# A minibinder for a bacterial putative pre-16S rRNA nuclease

The starting design is a 69-residue minibinder that lays two helices against a helix and neighbouring loops of its target, a bacterial putative pre-16S rRNA nuclease.

Target sequence: MTILGLDIGDRRVGVALVELPVRIVRPLTTLANNRSFLNELVKLWHQHHFGRIVIGWPKHLNGQDSAQSKHVQLLAAAIQKKMPDVELIFEDERLTSREATARLRQTQHERGDIDAVSAQIILESWLFRQNG

Starting design: NQDDDEDLAEFALDPYEQDEEELEELEEELEENPEAAEELLERMENIRSRMEFAEAFYEELMEEMARQQ

The predicted pose of the binder on its target:
């Protein structure tokens, strides 16, 4: 089973992927957070046939519906419309950006990888909670 | 189906008015505080990107509903 991880930022969406039963998550790509996003995500779906998407959600935001919070909800609804059989799961993403930065410094990767590494961390965190 | 598309279309429009209002406020703030231009322009660009997505999705839903009639 293939699972995608998304880190939805203001301008960019980081993408990571895992193919179970192998529990090694890899950063995949970064998509623009604009009008092309859904079409690009559907292309990834045709390429990888994922059945589940884990979407990072910052739980520390209060219950107030900020404009960014509403946008993430709209993106999730649009994804579900385009891919109704794909399961969407929201995951708490606190501290993900700090961990992504630390990993990039350790591996000496370019700074542009932080979005995809953030998505990797989100997906890893969710996987860890599934099995303890 | 048509009912699901109508609900999604209304949902897409919900944040659009708030984004328009915020954009107008930022434009006024930029005129009053040009020293903060870099930050304000970046926030305005982020808002415009959200609005473009919502518009494109709304248009797609309306086209799909027209084909279903």
């Amino acid at each position: 089973m293939t699972i995608l991880g998304l880190d939805i930022g203001d301008r960019r969406v980081g993408v990571a992927l895992v193919e179970l039963p192998v529990r090694i998550v890899r950063p995949l790509t970064t998509l623009a957070n604009n009008r092309s996003f859904l079409n690009e995500l559907v292309k990834l779906w045709h390429q990888h046939h994922f059945g589940r998407i884990v979407i990072g959600w910052p739980k520390h935001l209060n219950g107030q519906d900020s404009a960014q919070s509403k946008h993430v909800q709209l993106l999730a609804a649009a994804i579900q419309k385009k891919m109704p059989d794909v399961e969407l799961i929201f995951e708490d993403e606190r501290l993900t950006s700090r961990e992504a930065t630390a990993r990039l410094r350790q591996t000496q990767h370019e700074r542009g990888d932080i979005d995809a590494v953030s998505a990797q961390i989100i997906l890893e965190s969710w996987l860890f909670r599934q099995n303890g | 189906n048509q009912d699901d598309d109508e609900d999604l279309a209304e949902f897409a429009l919900d944040p659009y008015e708030q984004d328009e209002e915020e954009l107008e406020e930022l434009e006024e703030e930029l005129e009053e505080n040009p020293e903060a231009a870099e930050e304000l322009l970046e926030r305005m660009e982020n808002i415009r990107s959200r609005m473009e997505f919502a518009e494109a999705f709304y248009e797609e839903l309306m086209e799909e509903m027209a084909r279903q009639q």

The binder's Phe11 and Ala12 (first helix) and Phe53 and Phe57 (second helix) gather around target Leu74, while acidic binder residues pair with target Lys70, Lys81 and Lys82. All structures and changes in binding described here are computed, not measured.

## Design 1: Glu52Asp

Glu52, on the binder's second helix, only grazes target Arg35. Shortening it to aspartate is predicted to improve binding greatly. Asp52 rests against target Asn34 and Arg35, forming a salt bridge with the arginine and a hydrogen bond to its backbone. The shorter side chain probably holds the charge where this loop can use it. This becomes the working design.

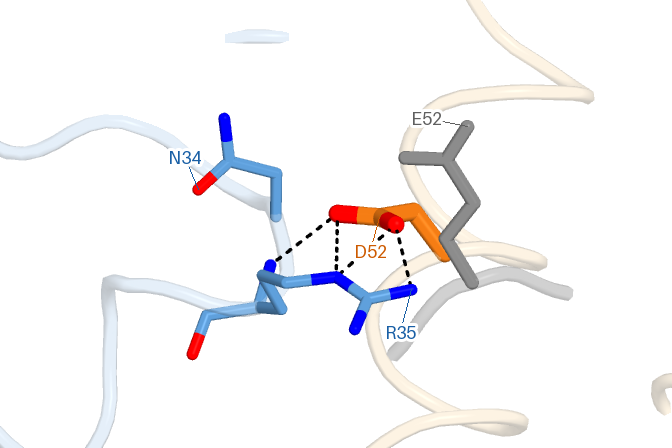
Glu52Asp beside target Asn34 and Arg35, with the old side chain gray, the new one orange and target residues blue. In every panel, a dashed line is a polar contact in that particular model; some don't hold up in repeat predictions, and the text doesn't count them.

## Design 2: Pro15Tyr and Phe53Glu

Pro15, on the first helix, touches target Lys70, while Phe53 lies among target Asn34, His71, Leu74, Leu75 and Ala78. Together the mutations are predicted to impair binding severely, and both are dropped. The binder can no longer be placed reliably. Burying a charge in a largely nonpolar site is a plausible cause, though the tyrosine may contribute.

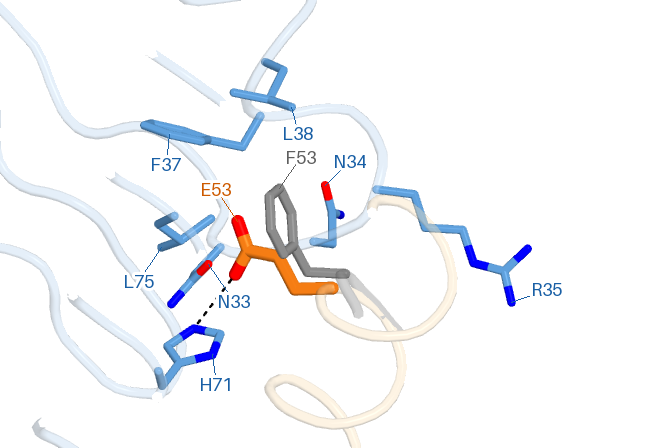
Phe53Glu with target residues including Asn34, Leu38, His71 and Leu75.

## Design 3: Phe57Leu

Phe57 contacts target Leu38, Leu74 and Ala78. Leucine here is predicted to impair binding, so phenylalanine stays. Leu57 still meets target Leu74 and Ala78 but falls short of Leu38. That lost reach may be the cost, although binder Phe53 picks up target Leu38 while giving up Ala78.

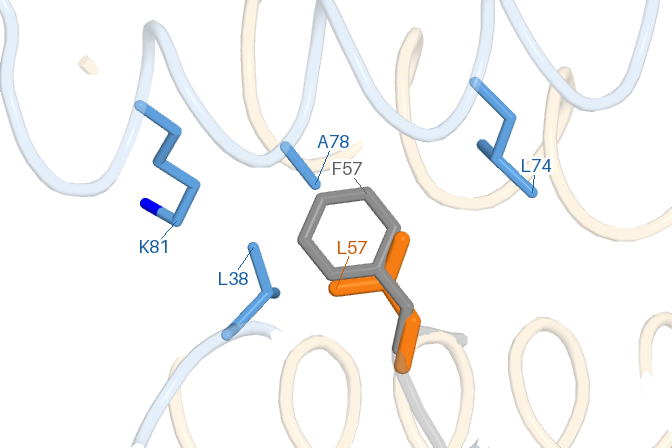
Phe57Leu with target Leu38, Leu74, Ala78 and Lys81.

## Design 4: Asp52Ser

Asp52 engages target Asn34 and both the side chain and backbone of Arg35. The change to serine is predicted to impair binding and is not kept. Ser52 retains the backbone hydrogen bond but loses the salt bridge and the Asn34 contact, suggesting that the charge matters. Binder Asn46 also loses its hydrogen bond to target Asp10.

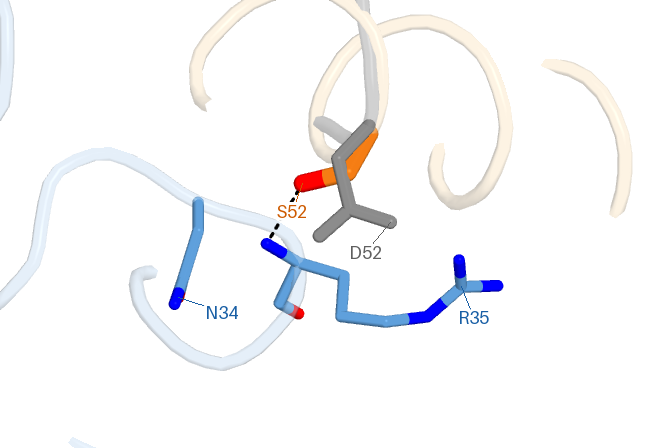
Asp52Ser beside target Asn34 and Arg35.

## Design 5: Pro15Val

Pro15 leans against target Lys70. Valine is predicted to improve binding and joins the working design. Val15 contacts target His71 and Leu74, probably extending the nonpolar patch while restoring the backbone hydrogen-bond donor that proline lacks. Elsewhere, binder Arg50 gains a hydrogen bond to target Gln68, and binder Asp14 loses its salt bridge to target Lys70.

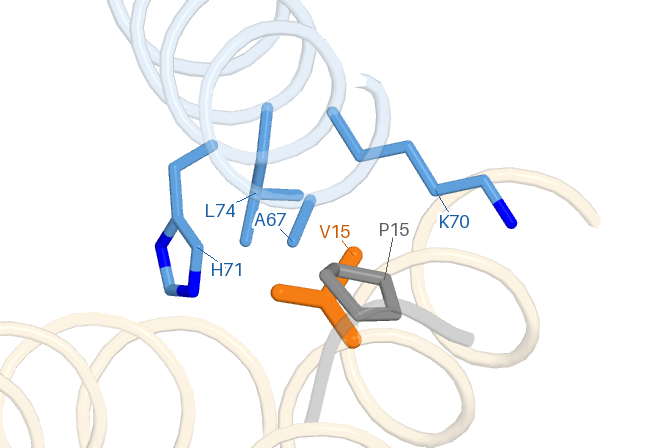
Pro15Val with target Ala67, Lys70, His71 and Leu74.

## Design 6: Gln18Glu and Glu42Ser

Gln18, on the first helix, brushes target Ala67 and Lys70; Glu42, on the second, scarcely reaches target Arg11. Predicted binding is essentially unchanged, and neither mutation is kept. Salt bridges form from Glu18 to target Lys70 and from binder Glu45 to target Arg11, but exposed ion pairs may gain little over contact with water.

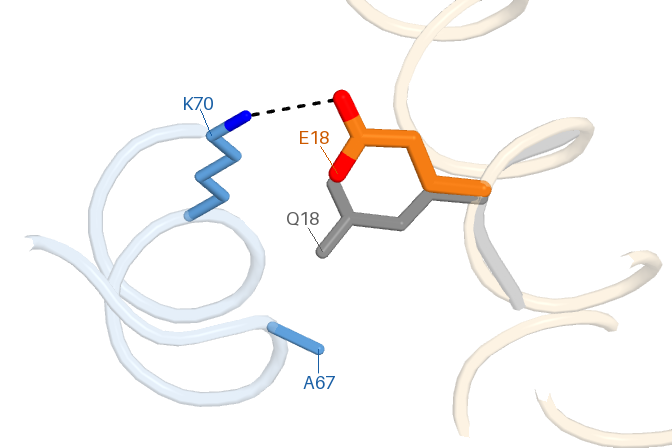
Gln18Glu near target Ala67 and Lys70.

## Design 7: Phe57Leu

With Val15 in place, Phe57 touches only target Leu74 and Ala78. This time leucine leaves predicted binding about the same, and the working design stands. Leu57 keeps those contacts, and binder Leu8 meets target Ala77. The ring may matter less now that it no longer reaches target Leu38.

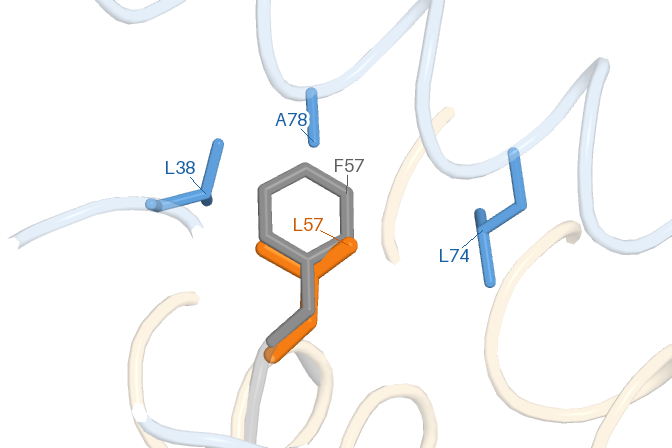
Phe57Leu with target Leu38, Leu74 and Ala78.

## Design 8: Asp19Phe and Asn46Ser

Asp19, on the first helix, hydrogen-bonds to target His71; Asn46, on the second, does so to target Asp10 and Arg11. The pair is predicted to improve binding, and both mutations are carried forward. Phe19 lies against target Ala67 and His71, Ser46 nestles against target Asp10 and Arg11, and binder Phe11, Asp14 and Gln18 engage target Lys70. Added nonpolar contact or an easier fit at the loop could be responsible; neither mutation can be credited alone.

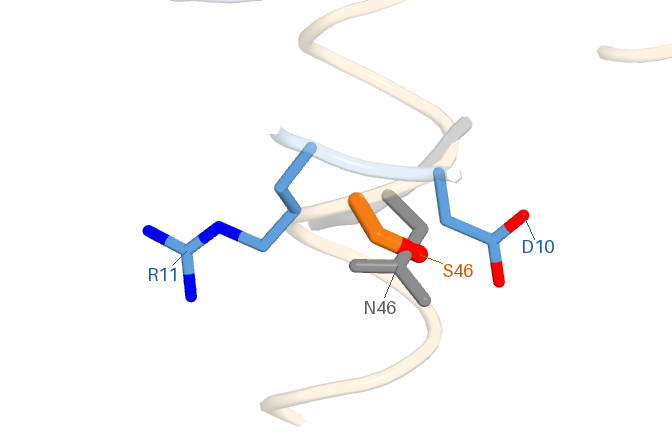
Asn46Ser beside target Asp10 and Arg11.

## Design 9: Asp14Leu

Asp14, on the first helix, forms a salt bridge with target Lys70. Leucine makes little difference to predicted binding and is not adopted. Leu14 rests along that lysine, which gains a hydrogen bond from binder Gln18, perhaps offsetting the lost ion pair.

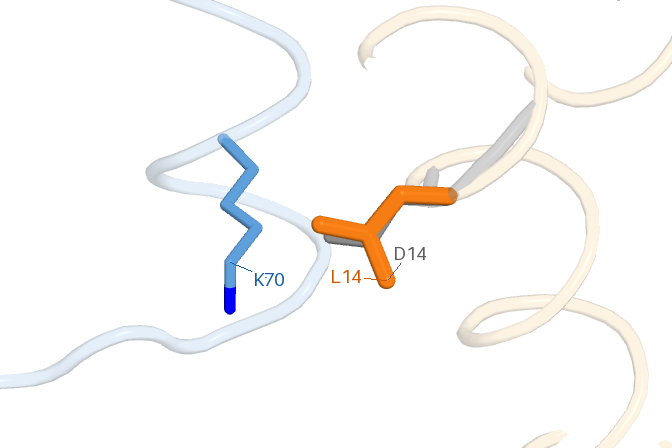
Asp14Leu next to target Lys70.

## Design 10: Ser46Thr and Leu61Lys

Ser46 contacts target Asp10 and Arg11, while Leu61, farther along the second helix, touches target Lys81. These mutations are predicted to impair binding greatly and are discarded. Both new residues nearly lose touch with their partners. Binder Val15 also loses target His71, Asp52 its backbone hydrogen bond to target Arg35, and Glu64 its salt bridge to target Lys81. Threonine's methyl group may crowd the loop, or the lysines may repel; the effects cannot be separated.

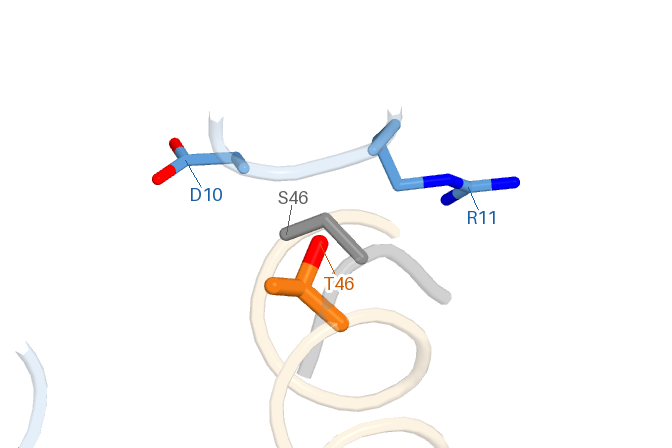
Ser46Thr beside target Asp10 and Arg11.

## Design 11: Val15Ser

Val15 now sits among target Lys70, His71 and Leu74. Serine is predicted to impair binding, so valine remains. Ser15 reaches only the lysine, and binder Ala12 also parts from target Leu74. A small polar side chain probably leaves this site underfilled.

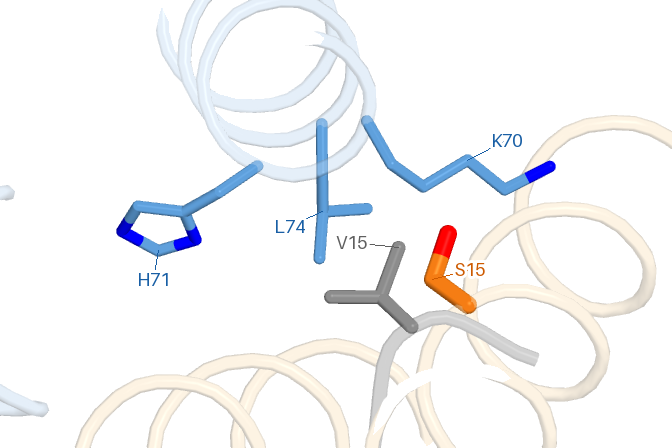
Val15Ser with target Lys70, His71 and Leu74.

## Design 12: Glu21Ala

Glu21, on the first helix, has no lasting contact with the target. Predicted binding holds steady with alanine, which is not retained. Ala21 likewise stays off the interface, the likely reason it matters so little.

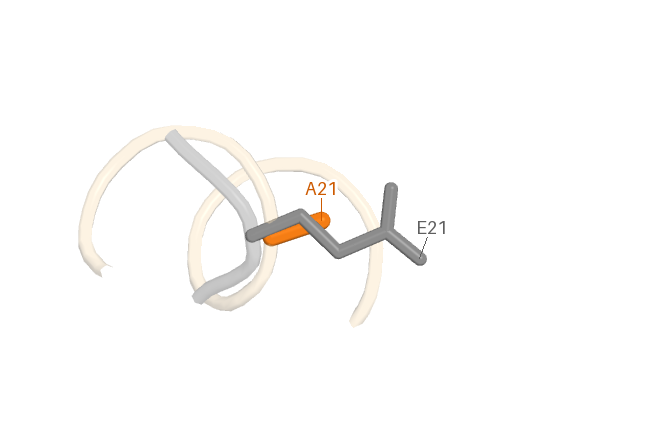
Glu21Ala, with no target residue close enough to draw.

## Design 13: Val15Met

Methionine replaces the valine that contacts target Lys70, His71 and Leu74. It is predicted to impair binding severely and is set aside. Met15 misses target His71, binder Phe11 and Asp14 lose target Lys70, and binder Ala12 loses target Leu74. Despite some new contacts elsewhere, the longer side chain appears to unseat this stretch of helix.

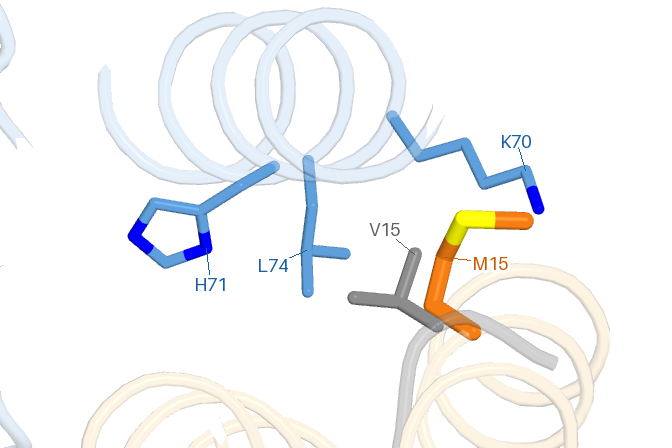
Val15Met with target Lys70, His71 and Leu74.

## Design 14: Gln18Arg

Gln18 lies against target Lys70. With arginine, predicted binding is about the same, so glutamine stays. Arg18 touches target Ala67 and forms a salt bridge and a backbone hydrogen bond with target Asp65. Binder Asp14 meanwhile loses its salt bridge to target Lys70, possibly cancelling any gain.

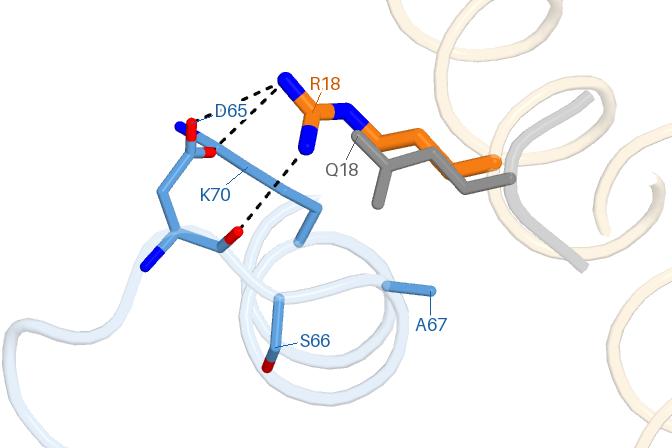
Gln18Arg near target Asp65, Ser66, Ala67 and Lys70.

## Design 15: Gln18Glu and Phe57Leu

Gln18 contacts target Lys70, and Phe57 contacts target Leu74 and Ala78. The combination is predicted to be roughly neutral and is not kept. Glu18 adds a salt bridge to the lysine, while Leu57 preserves the ring's contacts. Each mutation may be neutral, or their effects may cancel.

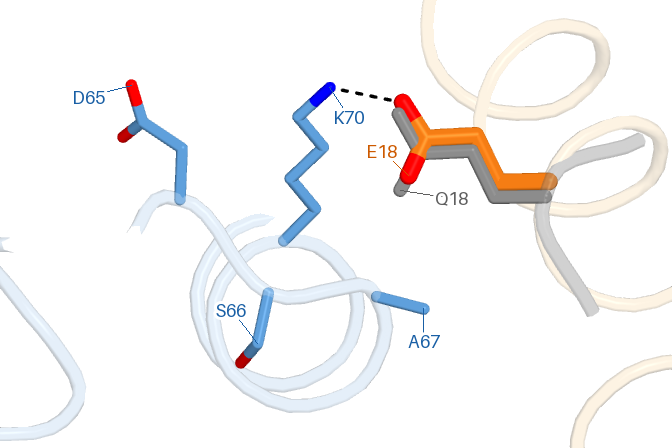
Gln18Glu near target Asp65, Ser66, Ala67 and Lys70.

## Design 16: Gln18Glu

Here Gln18, beside target Lys70, is mutated alone. Predicted binding again hardly moves, and the working design stands. Glu18 forms the same salt bridge, which apparently adds little at this edge of the interface.

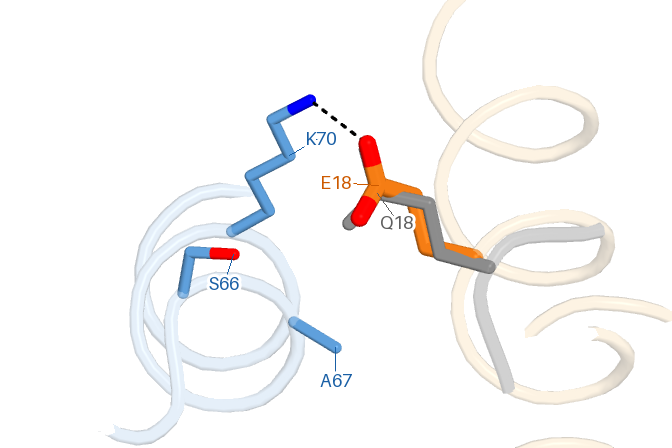
Gln18Glu near target Ser66, Ala67 and Lys70.

## The final design: Pro15Val, Asp19Phe, Asn46Ser and Glu52Asp

Design 8 is the best overall. Its accumulated mutations are predicted to improve binding greatly over the start, and its interface is modelled with confidence.

Final design: NQDDDEDLAEFALDVYEQFEEELEELEEELEENPEAAEELLERMESIRSRMDFAEAFYEELMEEMARQQ

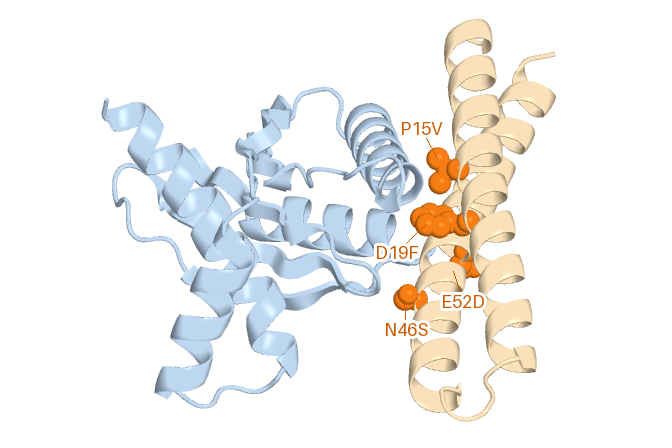
The final complex, with the target pale blue, the binder pale orange and the mutated side chains as orange spheres.

## What this target wants from a binder

The predictions favor a nonpolar core around target His71 and Leu74, supplied by binder Phe11, Ala12, Val15, Phe53 and Phe57. Position 15 prefers a compact hydrophobic residue, with valine ahead of proline, serine and methionine. Position 57 tolerates leucine in the designs containing Val15.

Around that core, they favor a short acidic side chain at binder position 52, facing target Arg35. Phe19 and Ser46 are favored as a pair, placing a ring by target His71 and a small residue by target Asp10 and Arg11. The changes tried at binder positions 14, 18 and 21 make little predicted difference, even when they add salt bridges.

The changes most strongly disfavored are methionine at position 15, Pro15Tyr with Phe53Glu, and Ser46Thr with Leu61Lys.